Side-chain changes in a minibinder against a HigA family antidote protein

The binding site on this bacterial HigA family addiction module antidote protein poses a mixed chemical problem. Aromatic and aliphatic side chains lie beside acidic residues and polar loops, so a binder must cover nonpolar surface without burying polar groups that have no partner. The starting design is a helical minibinder of 64 residues.

Target sequence: MQTELIPNPHAGETLREDFMKPLRLSQSELAGHLGVSETALADLVRGKRSLTPAMALRLSRYFGNSAEFWLGLQRDYDLMEARRKLEDRIALRVQPRELVPA

Starting binder sequence: SERHAILLLKELEAVDPEAYEEAKRAAGEGAPPEEVVDEALEDPELREFLERAMPIPLEAYRRR

Predicted structure:
Amino acid sequence: MQTELIPNPHAGETLREDFMKPLRLSQSELAGHLGVSETALADLVRGKRSLTPAMALRLSRYFGNSAEFWLGLQRDYDLMEARRKLEDRIALRVQPRELVPA
Amino acid sequence: SERHAILLLKELEAVDPEAYEEAKRAAGEGAPPEEVVDEALEDPELREFLERAMPIPLEAYRRR
Repeated sequence: MQTELIPNPHAGETLREDFMKPLRLSQSELAGHLGVSETALADLVRGKRSLTPAMALRLSRYFGNSAEFWLGLQRDYDLMEARRKLEDRIALRVQPRELVPA
Repeated sequence: SERHAILLLKELEAVDPEAYEEAKRAAGEGAPPEEVVDEALEDPELREFLERAMPIPLEAYRRR
């Protein structure tokens, strides 16, 4: 049984599994369509590079969905990682404004 | 599949966050992504939008 939430995979996995594979696009073909180097696209697909706003605009123009979708994938991944690593320490060091006595 | 439902919801959140929050509320706290999509699809305009936004047919989100 999975947890209450599905993990937020790196945006590169979503690009590979849910866009490139169903549309039968190779990394070489897509890099050409996007006007980016094959290395930059490969690094994104492998999760070694963050999805930037510039890449989000290119992907959105090519695939037709929103740039906000692509950036949202990166945002969700980054926030999930930050919660796992930092959330408890932040809660000890930073208090909500309404809870801090004068 | 659940994976596809999550992707549909991410697009919905990206372009219409109010409709996304409404669908989540309507499906109930802790509802799986497929149920949230079902709530969003009650609106025919959202159904049409989501059908166009992804390369995968909407019916696939409920299949395995």

The binder's first helix supplies most of the initial contacts. Its Arg3 forms salt bridges with target Glu13 and Asp18, and its Lys10 forms one with target Asp76. Binder Leu7, Lys10 and Glu11 lie against target Phe69, while binder Met54 and Pro55, much later in the chain, meet target Phe19.

All structures and effects described here are computed, and none has experimental confirmation. Each design is made from, and compared with, the best one so far, called the incumbent.

1. Versus the incumbent, Ala14Gly + Val15Phe is predicted to bind worse. Binder Ala14 originally rests against target Glu68, and Val15 grazes target Ser66. The variant has no reliable placement on the target. Glycine may loosen the first helix, or phenylalanine may crowd the edge of the site, but the two effects cannot be separated.

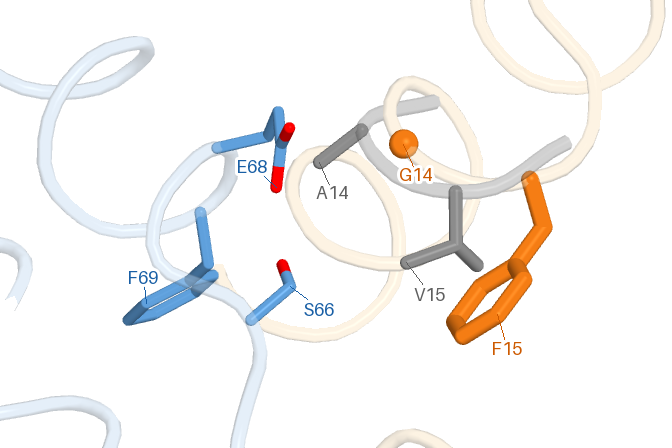
Ala14Gly + Val15Phe near target Ser66, Glu68 and Phe69, with old side chains in gray, new ones in orange and target residues in blue. Only one of the repeated predictions is pictured each time, with dashes for its possible hydrogen bonds; a bond that most other predictions lack is treated as absent in the text.

2. Glu11Lys weakens the predicted interaction with the target. Binder Glu11 hydrogen-bonds to target Ser66 and lies against Asn65 and Phe69, whereas the lysine variant yields no dependable bound structure. A carboxylate accepts hydrogen bonds and a lysine ammonium group cannot, which probably explains the loss.

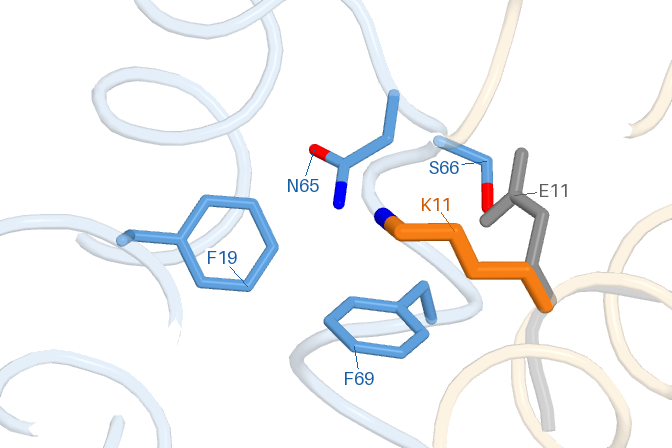
Glu11Lys laid onto the earlier design's pose, with target Phe19, Asn65, Ser66 and Phe69.

3. For the Glu11Lys + Pro55Arg variant, the computed affinity declines. In addition to the loss of Glu11, a long, charged side chain replaces the proline that sits against target Phe19 and Leu23. The binding mode is again uncertain. Because Glu11Lys is unfavorable by itself, this design says little about Arg55.

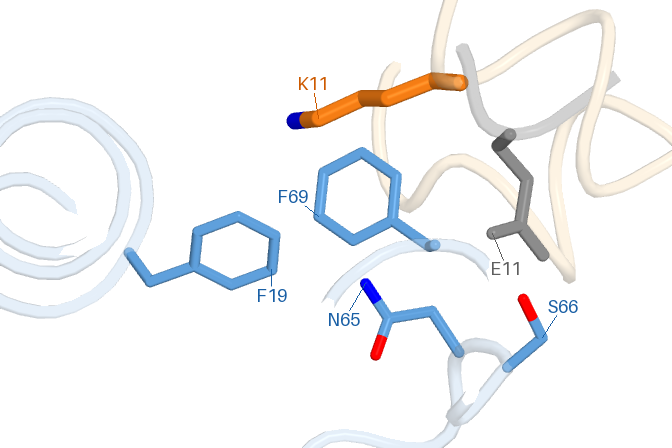
Glu11Lys, with the variant superposed on the earlier design's pose, beside target Phe19, Asn65, Ser66 and Phe69.

4. Predicted binding after Ile56Gly improves. Binder position 56 only brushes target Asp18, before and after, but its neighbors shift. Ala53 and Met54 gain contact with target Asn65, and Pro57 gains contact with target Phe19 as Pro55 loses it. Removing a branched side chain plausibly lets this segment settle more closely onto the target. This design becomes the incumbent.

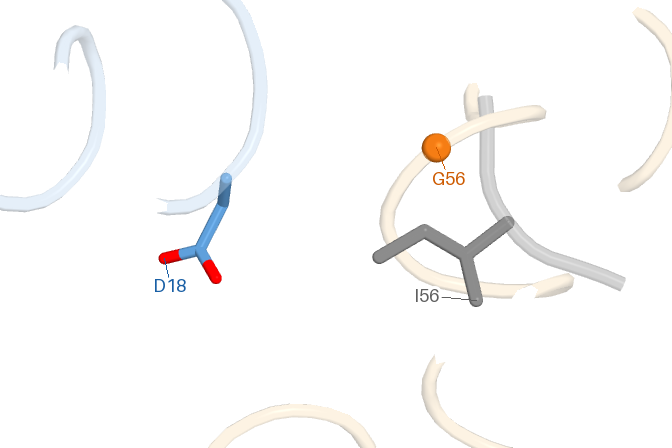
Ile56Gly beside target Asp18.

5. With Arg3Lys + Met54Phe, the binder is expected to bind the target far less avidly. In the incumbent, binder Arg3 pairs with target Asp18, and Met54 fits against target Phe19, Asn65 and Phe69. The variant cannot be placed with confidence. Lysine keeps the charge with less reach, and a rigid ring may not fit where a flexible methionine does, so either change could be responsible.

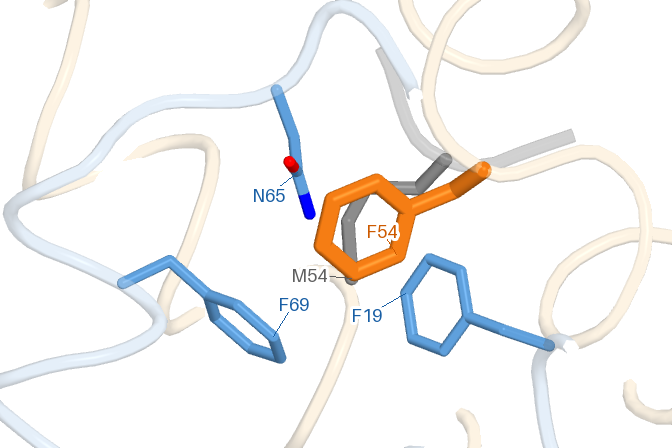
Met54Phe among target Phe19, Asn65 and Phe69.

6. Against the incumbent, Ala26Glu + Ala53Lys binds much worse in the prediction. Binder Ala26, in the second helix, has no persistent contact with the target, while Ala53 sits against target Asn65. No reliable complex emerges. Lysine may be too large for that close approach, although an effect of Glu26 on the binder's fold cannot be excluded.

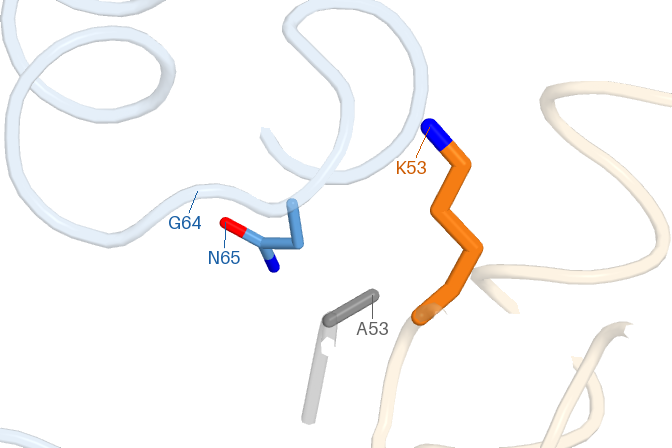
Ala53Lys beside target Gly64 and Asn65.

7. Glu2Ser strengthens the modelled interaction with the target. Binder Glu2 makes only glancing contact with target Met1, Thr3 and Ile6, and the serine makes no lasting contact at all. The contacts do not explain the gain, though shedding a charge with no partner may help. Ser2 is carried forward with Gly56.

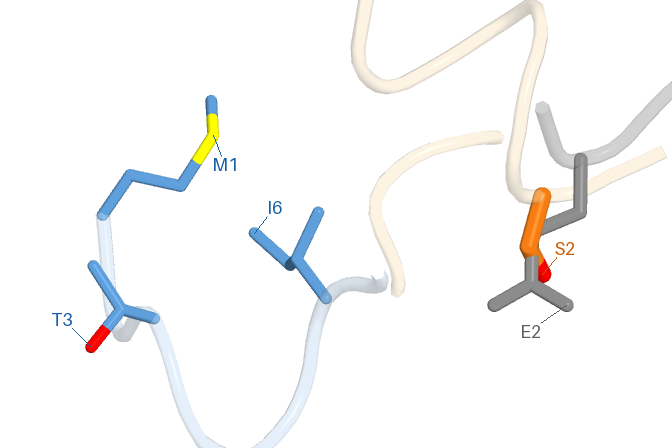
Glu2Ser near target Met1, Thr3 and Ile6.

8. For the Pro57Arg variant, the predicted affinity falls sharply. Binder Pro57 lies against target Asp18, and arginine might seem a natural partner for that acid, yet the variant has no well-defined bound position. The compact ring and its restraint on the backbone may matter more here than an opposite charge.

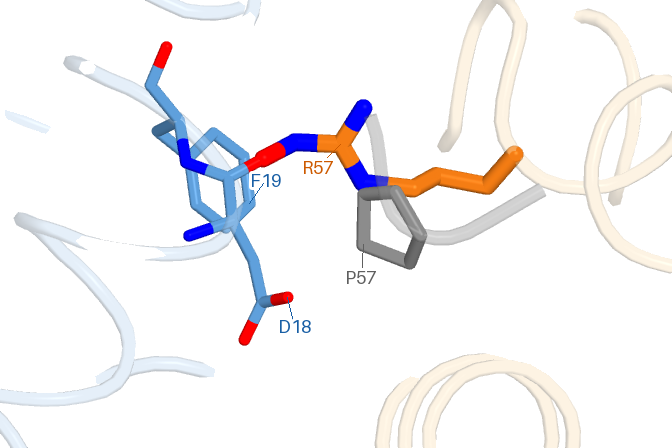
Pro57Arg beside target Asp18 and Phe19.

9. Computed binding after Pro57Ser deteriorates. The serine keeps only a faint contact with target Asp18, where the proline rests firmly. The penalty is smaller than with arginine, but since a small and a large replacement both lose ground, proline's shape or rigidity appears to be what counts.

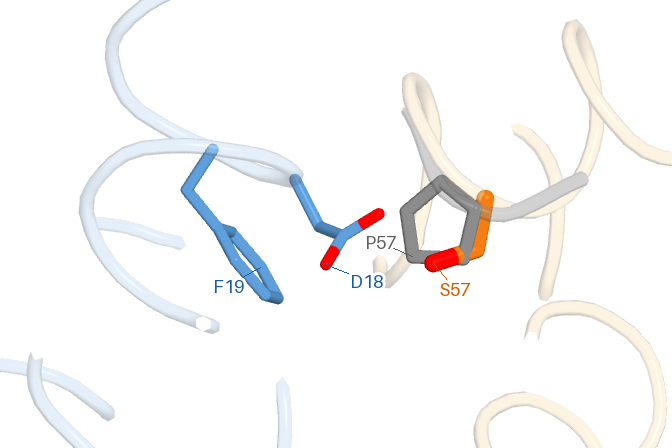
Pro57Ser beside target Asp18 and Phe19.

10. With Glu29Pro + Phe49His, the binder is predicted to bind the target far more avidly. Binder position 29, in a loop, stays clear of the target. His49, in the fourth helix, just reaches target Gly64, with which Phe49 has no steady contact, and binder Glu11 ceases to lie against target Phe69. These small differences do not account for so large a gain. Proline may stiffen the loop, or histidine may better suit the polar rim, but neither is tested alone. Both enter the incumbent.

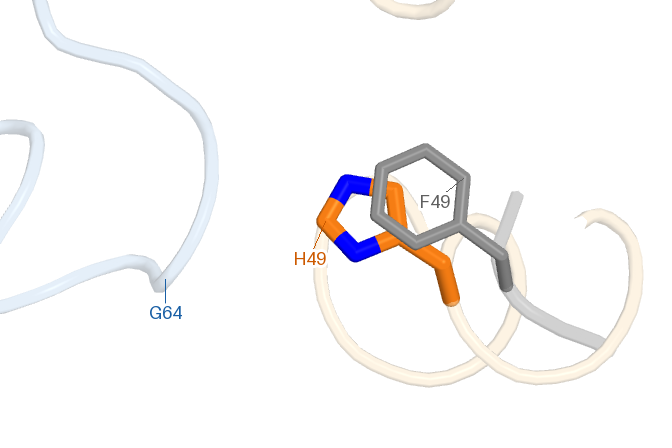
Phe49His near target Gly64.

11. Relative to the incumbent, Arg3Met + Lys10His is expected to bind worse. Binder Met3 rests on target Pro7 but gives up the salt bridge to Asp18. His10 still meets target Phe69 but loses Leu73 and the salt bridge to Asp76, probably because it is shorter than lysine and mostly uncharged. Binder Leu7 and Ala14 also lose their contacts with target Asp18 and Glu68, respectively. The lost pairing with the target's acids is a likely cause, though the cost cannot be divided between the changes.

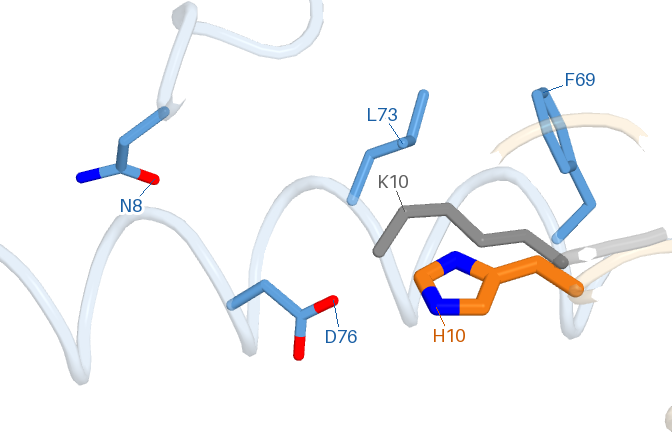
Lys10His with target Asn8, Phe69, Leu73 and Asp76.

12. Met54Ile greatly weakens the predicted interaction with the target. Binder Met54 spans target Phe19, Asn65 and Phe69, but isoleucine reaches only Phe19, and binder Pro57 loses its own contact with that ring. Hydrophobicity alone is apparently insufficient. The position seems to need a long, unbranched, flexible side chain, a reading that also fits the phenylalanine in design 5.

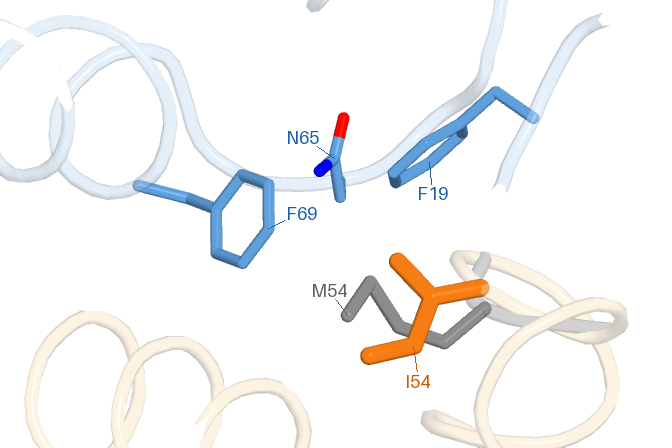
Met54Ile among target Phe19, Asn65 and Phe69.

13. For the Glu11Ala + Pro57Tyr variant, the modelled affinity drops steeply. In the incumbent, binder Glu11 hydrogen-bonds to both the side chain and the backbone of target Ser66, and Pro57 lies against target Asp18 and Phe19. The variant's position on the target is unresolved. Alanine cannot make those bonds and tyrosine lacks proline's compact shape, so both changes may contribute.

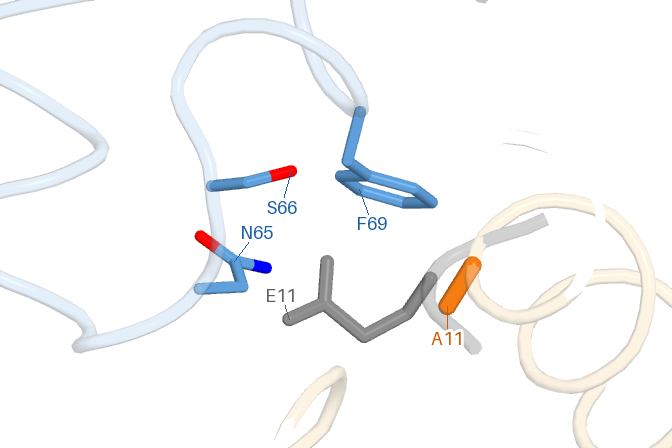
Glu11Ala with target Asn65, Ser66 and Phe69.

14. Predicted binding after Arg3Tyr + Pro55Ile improves. Binder Tyr3 trades the salt bridge to target Asp18 for hydrogen bonds to Thr14 and Asp18, and it rests against target Pro7 and Pro9. Tyrosine suits such a spot because its ring covers nonpolar surface while its hydroxyl engages polar groups. Binder position 55 only grazes target Leu23 with either residue, and binder Ala14 loses contact with target Glu68. Both changes are retained.

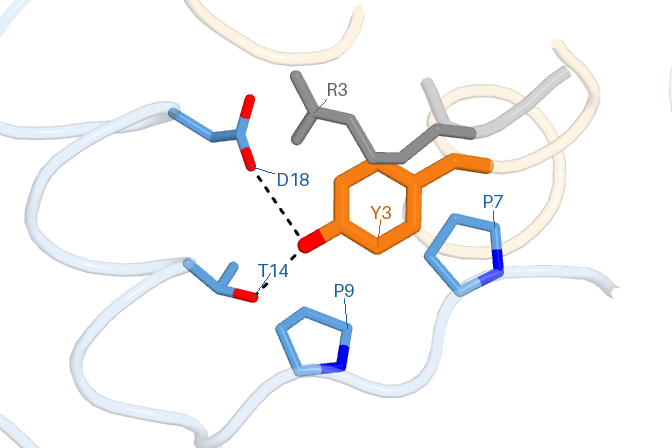
Arg3Tyr with target Pro7, Pro9, Thr14 and Asp18.

15. With Glu11Lys + Glu59Leu, the binder is expected to bind the target much less avidly. Lysine again removes the carboxylate that engages target Ser66, while binder Glu59 has only a marginal contact with target Pro22 to lose. No trustworthy complex results. Design 2 makes Lys11 the likelier cause, but Leu59 may add to the penalty.

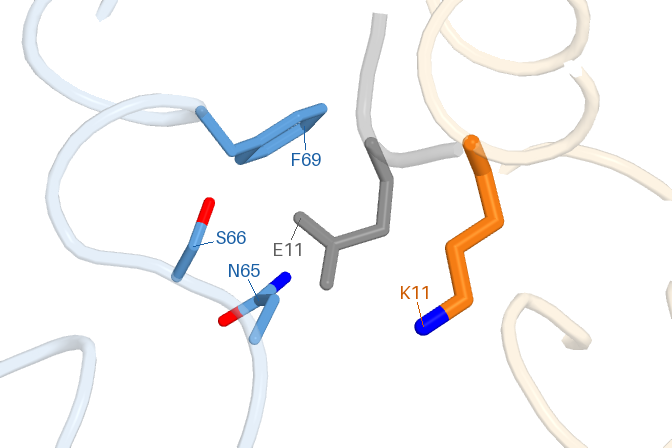
Glu11Lys with target Asn65, Ser66 and Phe69.

16. Versus the incumbent, Arg52Gln + Glu59Ile is predicted to bind about equally well. Binder Gln52 skims target Phe63 just as the arginine does, and Ile59 loses the faint contact with target Pro22. Both positions are peripheral, which probably explains why their charges can be removed together with little effect. The incumbent stands.

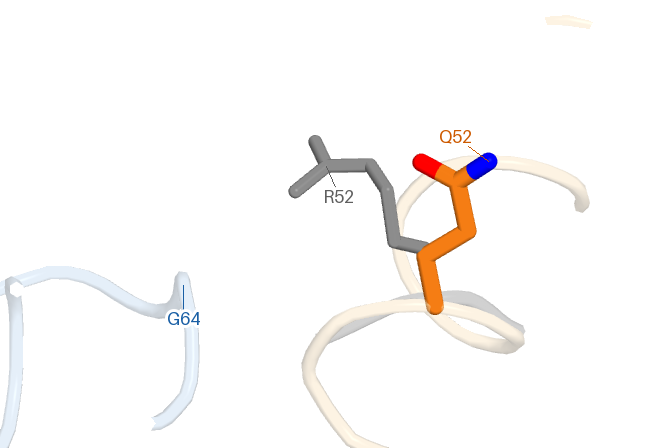
Arg52Gln near target Gly64.

17. Ile55Pro leaves the computed interaction with the target essentially unchanged. The restored proline brushes target Leu23 as the isoleucine does, and binder Ala53 loses contact with target Gly64. Because this reversal keeps Tyr3 at no evident cost, it points to Arg3Tyr as the source of the gain in design 14. The incumbent keeps Ile55.

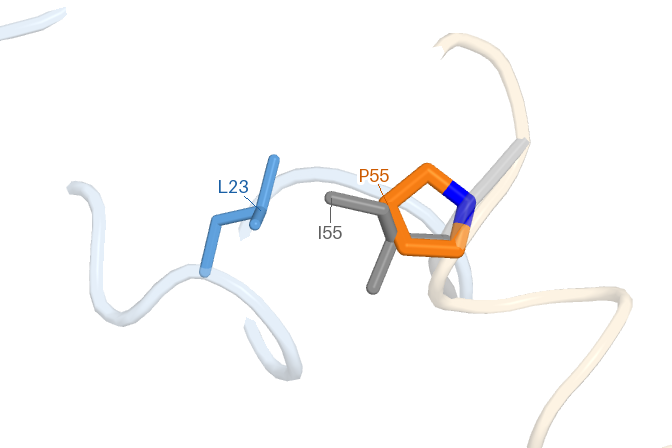
Ile55Pro beside target Leu23.

The best design overall is design 14, which differs from the start by Glu2Ser + Arg3Tyr + Glu29Pro + Phe49His + Pro55Ile + Ile56Gly. Its interface is modelled with confidence, and it is predicted to bind far better than the starting design.

Final binder sequence: SSYHAILLLKELEAVDPEAYEEAKRAAGPGAPPEEVVDEALEDPELREHLERAMIGPLEAYRRR

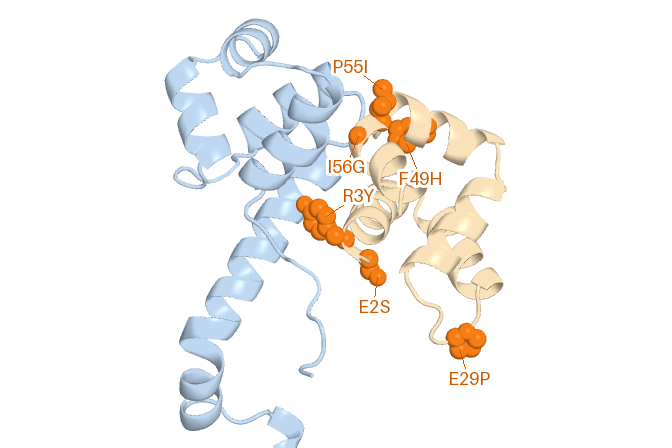
The whole final complex, with the target in pale blue, the binder in pale orange and the side chains that differ from the start as orange spheres.

Against this target, the predictions favor a first helix whose side chains combine nonpolar packing with polar pairing. Binder position 3 does best with tyrosine, which covers target Pro7 and Pro9 and hydrogen-bonds to Thr14 and Asp18. Position 11 favors glutamate as an acceptor for target Ser66. Position 10 appears to suit lysine, long enough to cross target Phe69 and Leu73 and pair with Asp76 despite the like charge of nearby Arg75, although it is never changed alone. Binder His4 hydrogen-bonds to target Asp18, binder Ile6 meets target Ile6, and binder Leu7 lies against target Thr14, Asp18 and Phe69, but these positions are untested.

In the binder's second contact region, the predictions favor a flexible methionine at 54 to span target Phe19, Asn65 and Phe69, glycine over isoleucine at 56, and proline at 57 against target Asp18 and Phe19. A small residue at 53 probably suits the close approach to target Gly64 and Asn65. Ser2 and the pairing of Pro29 with His49 are also favored, for reasons the contacts leave unclear, while positions 52, 55 and 59 tolerate some variation. The predictions argue against reversing the charge at 11, placing a β-branched side chain at 54, and replacing Pro57, even with a residue whose charge complements the neighboring target acid.